# Design review: a minibinder for YesS

The target is the HTH-type transcriptional regulator YesS.

Target sequence: MRPYLEHVSVSDDASWSLLNRRLDDAIPFQWHHHPEFELTLTLNSVGQRFVGDSVGNYAHGDLVLVGPNLPHSWASQAKIAQDGPHVALVFWFRREWIEAAIAGSVELQPVKALIDRAAGGLAFRPETGLGLRQDFEAIFGLPPVEKLLSLFSILARLAEAKDAKPLSRTVPPQDSGNRSRLDRTLIFLHQHYVEDIGLDALAEVAALSVSGLHRMFVRHTGGSVIDYVTGLRIGDASARLSSGTAPIGFIAEAVGYRSLANFNRQFKALRGMTPRQYRAKFRNAARPDPSRLPPPSGNGVS

Starting binder: MKDIKKETVEYLSEIKRLAEDSGLTDVAEMFQEIIDEIEKSKDDSAEGIEKIMRKTVEKQPDNLKRILQFIISTFVFFYLDD

Backbone model:
């Protein structure tokens, strides 16, 4: 099974992303990867986790740090408290962002060591996860600066946990030259997908020719730049449809479409249903988190 | 020298509290039984604690048995696996 490239959204007033995911039925298996680190605290749940080539069990208080582009998934088997939800408290942050944020600060160098250790994933003892539970829960109610400070406080405490265990022996390629170019390209696309993006401008961001950019992008994402941008736009639209009441035409414009007809066509092609049908189906669903919805599969239609 | 017994009792107490807060008295009593046996035991080793938890598993209904098996598996991963 090929892992699906997941889009992680970051709001305009934040440098990283977080999610308080509460699921009444199950944490479903979704074999994904993304360029962000993922720090996940799982509560009121037992089951299996799949991280790279590792398969293991988890229980209440499980805390895992997943490195960039490492394929991963959880699959819950049971709740402990049957009348409560499965809870996953999830933080996402980019390598280049966290490295820049800690550069020049001697006090934060243990955090650098922590994120380097996480390339193949790190599992912390459930006692460590439970010791941080209040911090993980409180962060969602904090103002943006306090959220950022709390993230660093959590990471600093995890850097002191010497009993963390590595998970996967197989890690994504770490060719810093090609990875840096790909990462810059993906960051640019995630920040600008609602705009018309010229291939020449994107090639400059990647420090590649247009043909070099295309080759790199197909190799690592399985599709063209245009397919990737369409996936980002439809993913964002899916999120807005399931989480709010904005008119469909407004959503289409907000995610970068100038034609409602074109939006409707591409949405149906990628989601198998109209935007109206999607809203009706997923406004009643227990899983409103759009960043965890599968983005479209590659677009081998052409 | 880490006190694995103390850390395990604290962890199981949090799970018991989760069950109590949800009104699940039978689940909370199960975890209290495990806590009591660990605290009574003279064997403070990870192996001794594992044995106590597995003995309690055998007494449980299938749904609780499954939950305990996941808890024991994570304990083994961190304290008994290389």
């Amino acid at each position: 099974m090929r892992p699906y490239l997941e889009h992680v959204s970051v709001s305009d007033d934040a440098s990283w992303s977080l999610l308080n995911r509460r699921l009444d039925d199950a944490i479903p298996f979704q074999w994904h990867h993304h360029p962000e680190f993922e720090l996940t605290l799982t509560l009121n749940s037992v089951g299996q986790r799949f991280v790279g080539d590792s398969v293991g069990n988890y229980a209440h208080g499980d805390l895992v740090l997943v490195g960039p582009n490492l394929p991963h998934s959880w699959a819950s088997q049971a709740k402990i408290a049957q009348d409560g939800p499965h809870v996953a408290l999830v933080f996402w942050f980019r390598r280049e962002w966290i490295e820049a944020a800690i550069a020049g600060s001697v006090e934060l160098q243990p955090v650098k060591a922590l994120i380097d250790r996480a390339a193949g994933g790190l599992a912390f003892r459930p006692e460590t996860g439970l010791g941080l539970r209040q911090d993980f829960e409180a962060i969602f109610g904090l103002p943006p600066v306090e959220k950022l400070l709390s993230l660093f406080s959590i990471l600093a405490r995890l850097a002191e946990a010497k009993d963390a265990k590595p998970l996967s022996r197989t890690v994504p390629p770490q060719d810093s030259g090609n990875r840096s170019r790909l990462d810059r390209t993906l960051i640019f696309l995630h920040q600008h997908y609602v705009e018309d993006i010229g291939l020449d401008a994107l090639a400059e961001v990647a420090a590649l020719s247009v043909s070099g950019l295309h080759r790199m992008f197909v190799r690592h994402t399985g599709g063209s730049v245009i397919d990737y941008v369409t996936g980002l736009r439809i993913g964002d639209a899916s999120a807005r449809l399931s989480s709010g009441t904005a008119p469909i035409g407004f959503i289409a414009e907000a995610v970068g479409y100038r034609s409602l007809a074109n939006f409707n066509r591409q949405f149906k092609a990628l989601r198998g249903m109209t935007p109206r049908q999607y809203r009706a189906k997923f406004r009643n669903a227990a899983r409103p988190d759009p960043s965890r919805l599968p983005p479209p599969s590659g677009n081998g239609v052409s | 020298m880490k006190d694995i017994k103390k850390e395990t009792v604290e962890y199981l107490s949090e799970i018991k509290r989760l069950a109590e807060d949800s009104g699940l008295t039978d689940v909370a009593e199960m975890f209290q039984e495990i806590i009591d046996e660990i605290e009574k035991s003279k064997d403070d080793s990870a192996e001794g604690i594992e044995k106590i938890m597995r003995k309690t598993v055998e007494k449980q209904p299938d749904n609780l048995k499954r939950i305990l098996q996941f808890i024991i598996s994570t304990f083994v991963f961190f304290y008994l696996d290389d």

All structures and binding outcomes here are predicted rather than measured.

## Design 1

Together, E14→Q, T74→I and F77→Y likely disfavor complex formation strongly, so the starting binder remains the current lead. There, E14 forms a salt bridge with target R133, T74 rests against target Y58 and A59, and F77 meets target K165 through packing and a backbone hydrogen bond. The variant has no reliable placement, so lost charge and added bulk are only possible explanations.

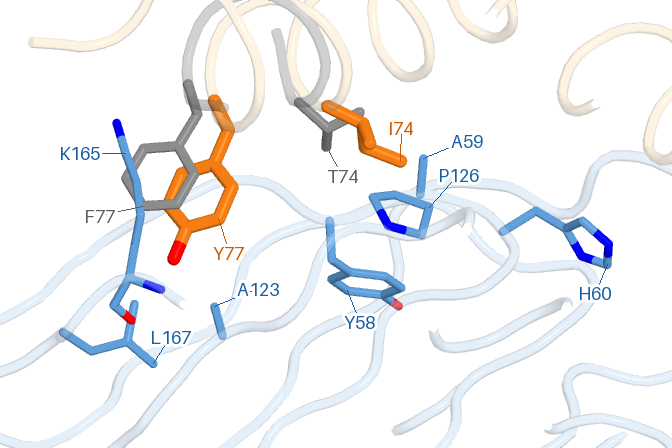
F77→Y and T74→I overlaid on the earlier pose near target Y58, A59 and K165, with old side chains gray, new ones orange and target residues blue. These views use one predicted model apiece and draw its polar contacts as dashes; the text counts only contacts that most of the models share.

## Design 2

Within the binder, I71→Y, F77→Y and Y79→F greatly decrease predicted affinity. In the current lead, I71 grazes target A59, while Y79 hydrogen-bonds to target R125 and E127, which a phenylalanine side chain cannot do. No dependable complex emerges. The recurrence of F77→Y casts suspicion on that extra hydroxyl without isolating it.

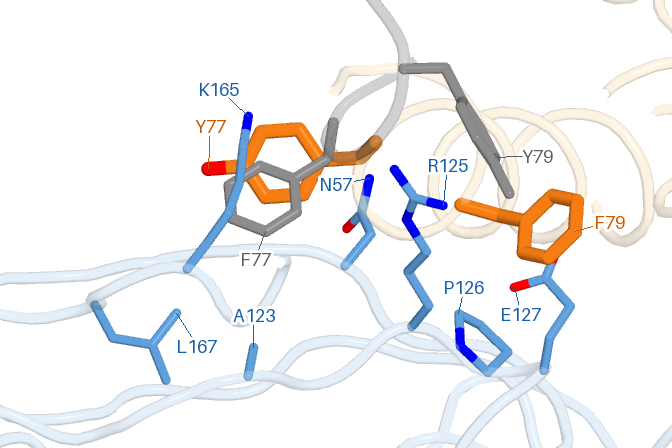
F77→Y and Y79→F overlaid on the earlier pose near target R125, E127 and K165.

## Design 3

E14→D with T74→V is predicted to weaken binding sharply, leaving the binder's position uncertain. Aspartate keeps the charge but has less reach toward target R133. Valine matches threonine's shape but offers no hydroxyl beside target Y58 and A59. Either difference could matter, conservative as both look.

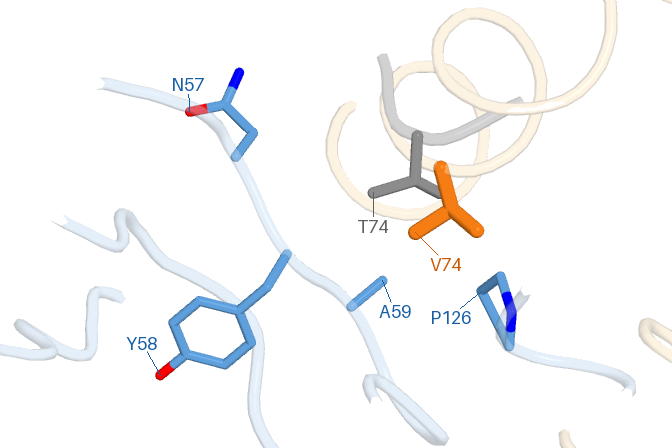
T74→V overlaid on the earlier pose near target N57, Y58, A59 and P126.

## Design 4

Against the current lead, T25→D, V57→K and F70→Y give better predicted binding, and all three carry forward. Binder positions 25 and 57 have no lasting target contact before or after. Y70 covers target V46, G47, N57 and Q77 just as F70 does. Its hydroxyl may suit this partly polar patch, but the contacts do not explain the gain.

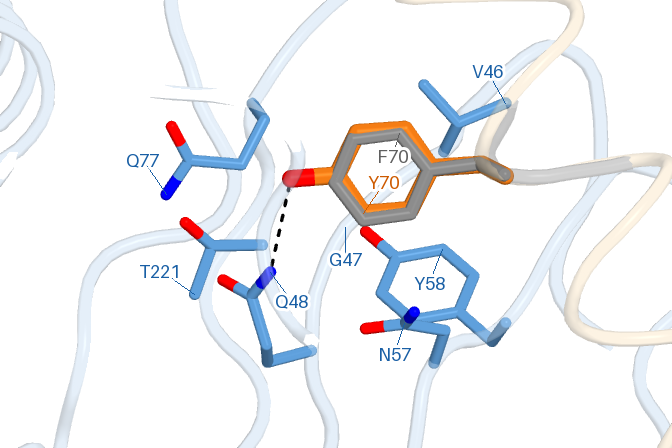
F70→Y beside target V46, G47, N57 and Q77.

## Design 5

I15→V and L24→E likely favor complex formation, making this the current lead. The smaller V15 keeps target I80 but gives up target H60. In the binder's loop, E24 trades leucine's contact with target A81 for packing against target Q82 and a hydrogen bond to its backbone. Binder S22 picks up target A81, while binder I67 eases off target I80. A polar side chain may suit this target loop, though neither change is tested alone.

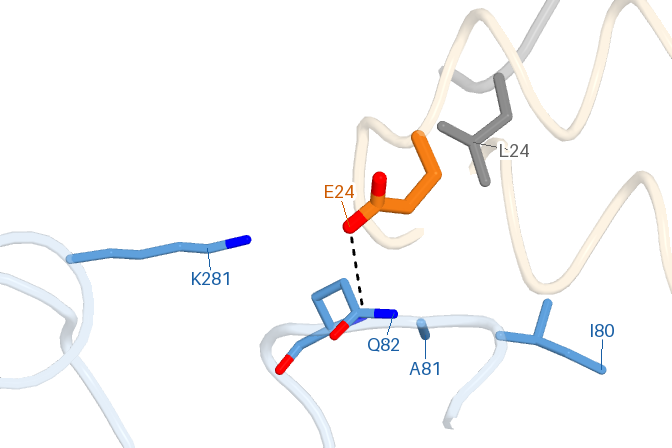
L24→E beside target I80, A81 and Q82.

## Design 6

The binder changes T8→F, D26→E and D81→N increase predicted affinity, and all join the current lead. F8 brushes target E127, whereas T8 has no steady partner. Binder position 26 stays out of the interface. N81 loses the backbone hydrogen bond from D81 to target K165 and keeps only a glancing contact. These marginal contacts leave the improvement unexplained.

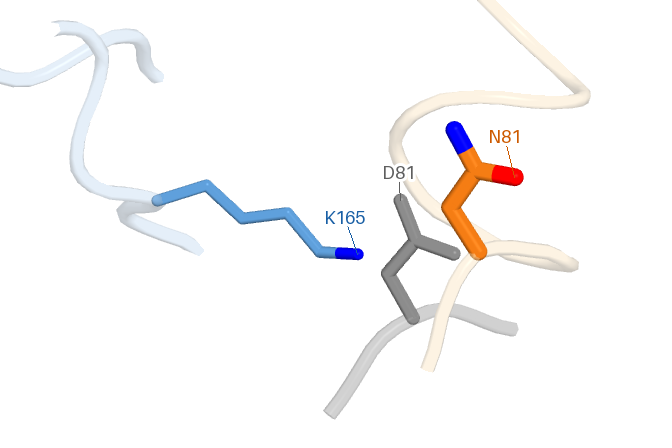
D81→N beside target K165.

## Design 7

Y70→I with N81→E is expected to weaken binding severely, and no credible bound arrangement appears. Isoleucine removes the flat ring that spans target V46, G47, N57 and Q77, while binder position 81 has only a faint contact with target K165 to lose. The missing ring therefore seems the likelier cause.

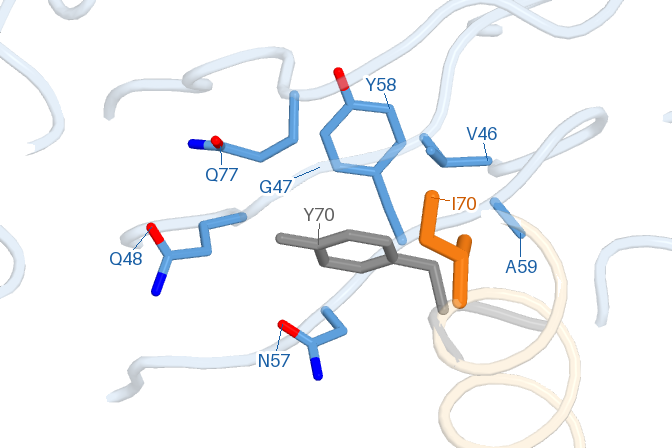
Y70→I overlaid on the earlier pose near target V46, G47, N57 and Q77.

## Design 8

Compared with the current lead, Y11→I and E24→V give far worse predicted binding. I11 still lies against target P126, E127 and L130 but cannot make tyrosine's hydrogen bond to the backbone of target H60. V24 only skims target A81 and Q82, loosening glutamate's hold on the latter. Regained contacts, including the salt bridge from binder E14 to target R133, apparently do not compensate.

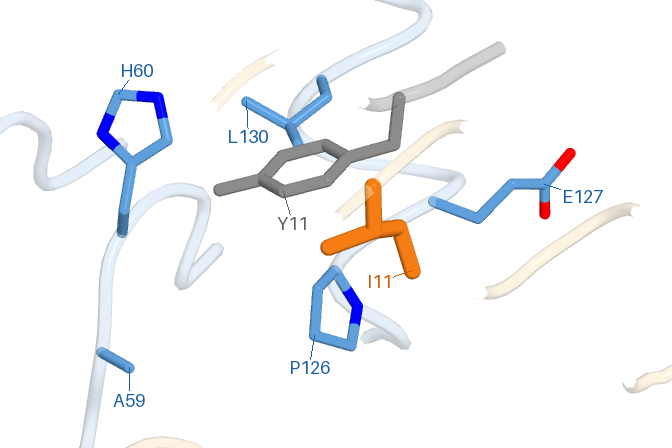
Y11→I beside target H60, P126, E127 and L130.

## Design 9

Y11→A, S22→T and I71→F likely disfavor complex formation. Alanine gives up the hydrogen bond to target H60 and most of tyrosine's packing. T22 meets target A81 as serine does, and F71 expands a light touch on target A59 into packing with target A59, H60 and I80. That ring may partly replace the lost surface, which could explain a smaller setback than in design 8.

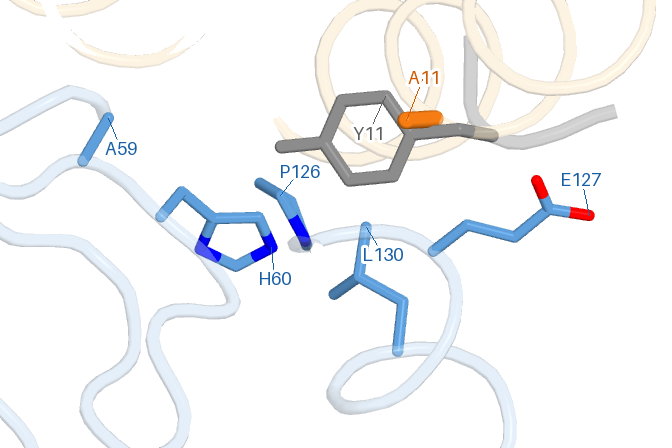
Y11→A beside target H60, P126, E127 and L130.

## Design 10

Within the binder, E7→L and E24→L decrease modelled affinity. L7 forfeits the salt bridge to target R125 and hardly reaches target E127. L24 sits against target A81 instead of Q82, and binder Y11 loses its packing with target E127. Both glutamates face polar partners, for which leucine is plausibly a poorer match.

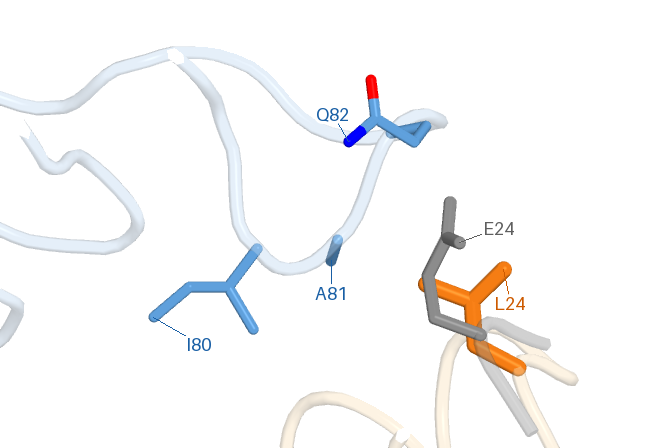
E24→L beside target I80, A81 and Q82.

## Design 11

I67→Y, Y70→N and N81→D weaken predicted binding. Y67 firms up loose contacts with target V46, A78, K79 and I80, and hydrogen-bonds to target Q82 and the K79 backbone. D81 restores the backbone bond to target K165. N70 bonds to the backbones of target G47 and Y58 but loses packing with target G47 and Q77. The added hydrogen bonds may be worth less than the ring, since polar groups must shed water to form them.

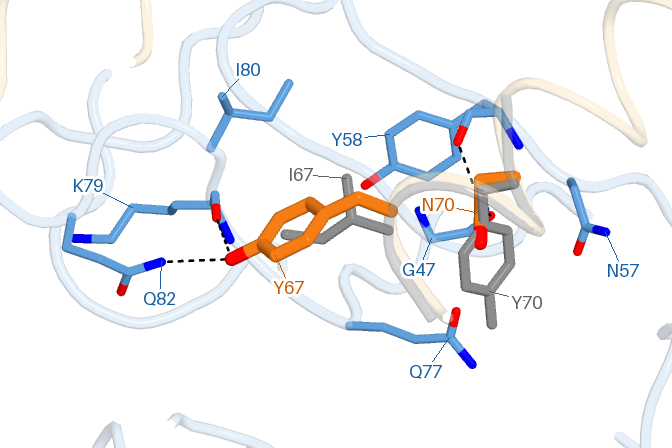
Y70→N and I67→Y beside target G47, Y58, K79 and Q82.

## Design 12

With Y70→F, S73→G and F78→H, predicted binding is about equivalent to that of the current lead, which stays. F70 keeps tyrosine's partners and adds target Q48. G73 loses serine's hydrogen bond to target N57, while binder T74 gains one to that residue's backbone. H78 retains target A123, F124 and R125, exchanging contact with target P126 and K165 for a hydrogen bond to the target F124 backbone. Gains and losses may cancel.

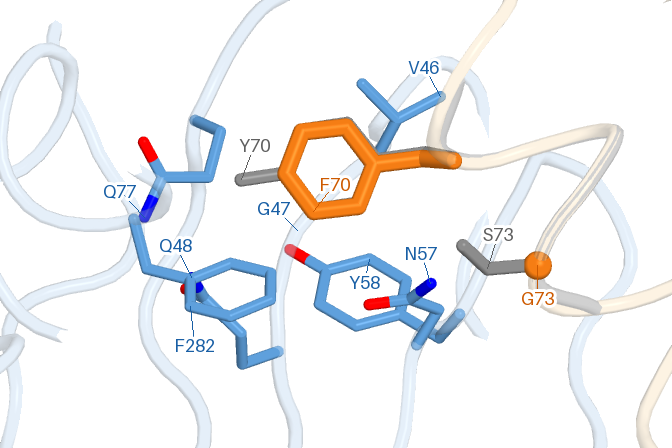
Y70→F and S73→G beside target V46, Q48, N57 and Q77.

## Design 13

R66→Q and Y79→F likely leave complex formation essentially unaffected, and neither is adopted. Binder position 66 only grazes the area around target Q77 with either side chain. F79 stays against target R125 but drops the hydrogen bond to target E127. That hydroxyl looks dispensable here, which suggests the other changes drive the result of design 2.

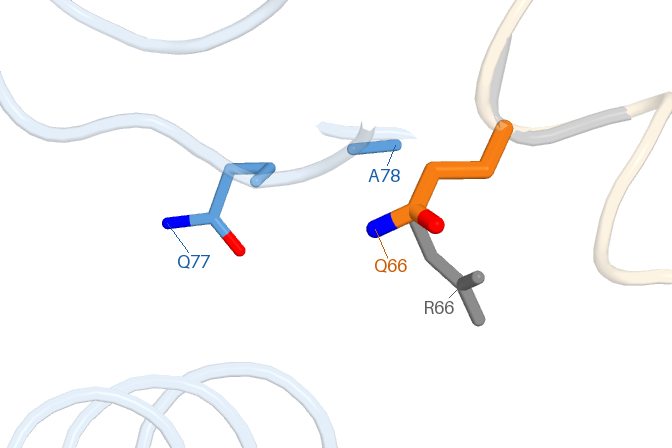
R66→Q beside target Q77 and A78.

## Design 14

The binder changes F8→M, F77→L and D82→E decrease computed affinity steeply. M8 loses the light contact with target E127, and binder Y11 also stops packing there. L77 still meets target K165, but without the backbone hydrogen bond. New salt bridges, from binder E82 to target R125 and binder E14 to target R133, do not rescue the design. One or both phenylalanines may help seat the helices.

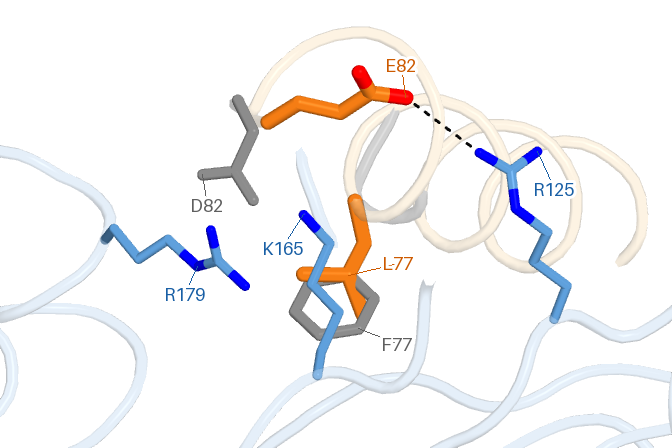
F77→L and D82→E beside target R125, K165 and R179.

## Design 15

E24→R, D62→A and F78→Y are predicted to weaken binding. R24 keeps target Q82 and adds hydrogen bonds to the backbones of target K79 and I80. Y78 preserves phenylalanine's packing and bonds to target R49 and the F124 backbone. Binder position 62 has no steady contact either way, and binder T74 swaps target P126 for N57. The richer contacts do not account for the decline.

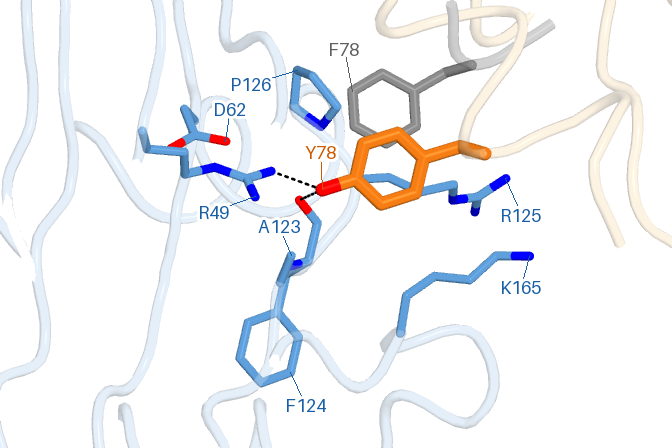
F78→Y beside target R49, F124, R125 and P126.

## Design 16

Set against the current lead, I34→V, Y70→H and T74→V give far worse predicted binding. Binder position 34 remains outside the interface, H70 keeps tyrosine's partners, and V74 adds target Y58 to threonine's contact with target P126. However, the binder shifts, and its E7 loses the salt bridge to target R125. T74→V also appears in design 3, so threonine may matter, though the smaller, more polar H70 could contribute.

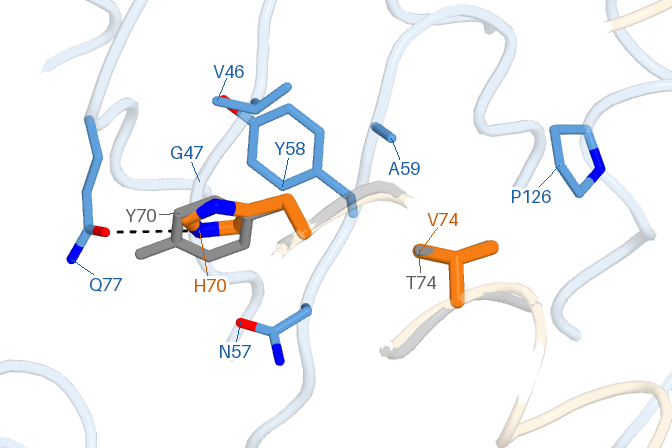
Y70→H and T74→V beside target V46, N57, Y58 and P126.

## What YesS wants from a binder

Design 6 is the best overall, with far better predicted binding than the start and a confidently modelled interface. It carries T8→F, I15→V, L24→E, T25→D, D26→E, V57→K, F70→Y and D81→N.

Final binder: MKDIKKEFVEYLSEVKRLAEDSGEDEVAEMFQEIIDEIEKSKDDSAEGIEKIMRKTKEKQPDNLKRILQYIISTFVFFYLND

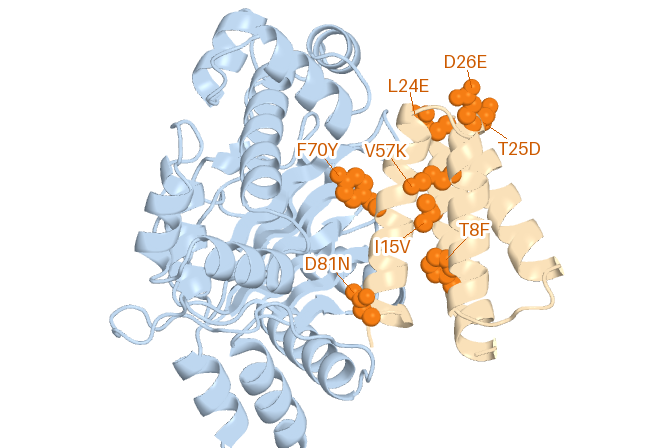
The whole final complex, with the target pale blue, the binder pale orange and side chains that differ from the start as orange spheres.

The binder's first and fourth helices carry the interface. Because the changes come in groups, preferences at single positions are inferences. On the first helix, the predictions favor E7 opposite target R125, and Y11, whose ring covers target P126, E127 and L130 while it hydrogen-bonds to the target H60 backbone. Binder V15, L18 and S22, followed by the acidic loop residue E24, fit against the target loop from I80 to Q82.

On the fourth helix, they favor tyrosine or phenylalanine at 70 over target V46, G47, N57 and Q77, threonine at 74, and phenylalanine at 77 against target K165. Rings at binder positions 78 and 79 meet target R125, with histidine at 78 and phenylalanine at 79 apparently tolerated.

The predictions disfavor designs that shrink binder Y11, replace T74 or F77, put isoleucine, asparagine or histidine at 70, or make position 24 hydrophobic or basic. They favor preserving the aromatic packing over collecting extra hydrogen bonds and salt bridges, which repeatedly appear in designs expected to bind more weakly.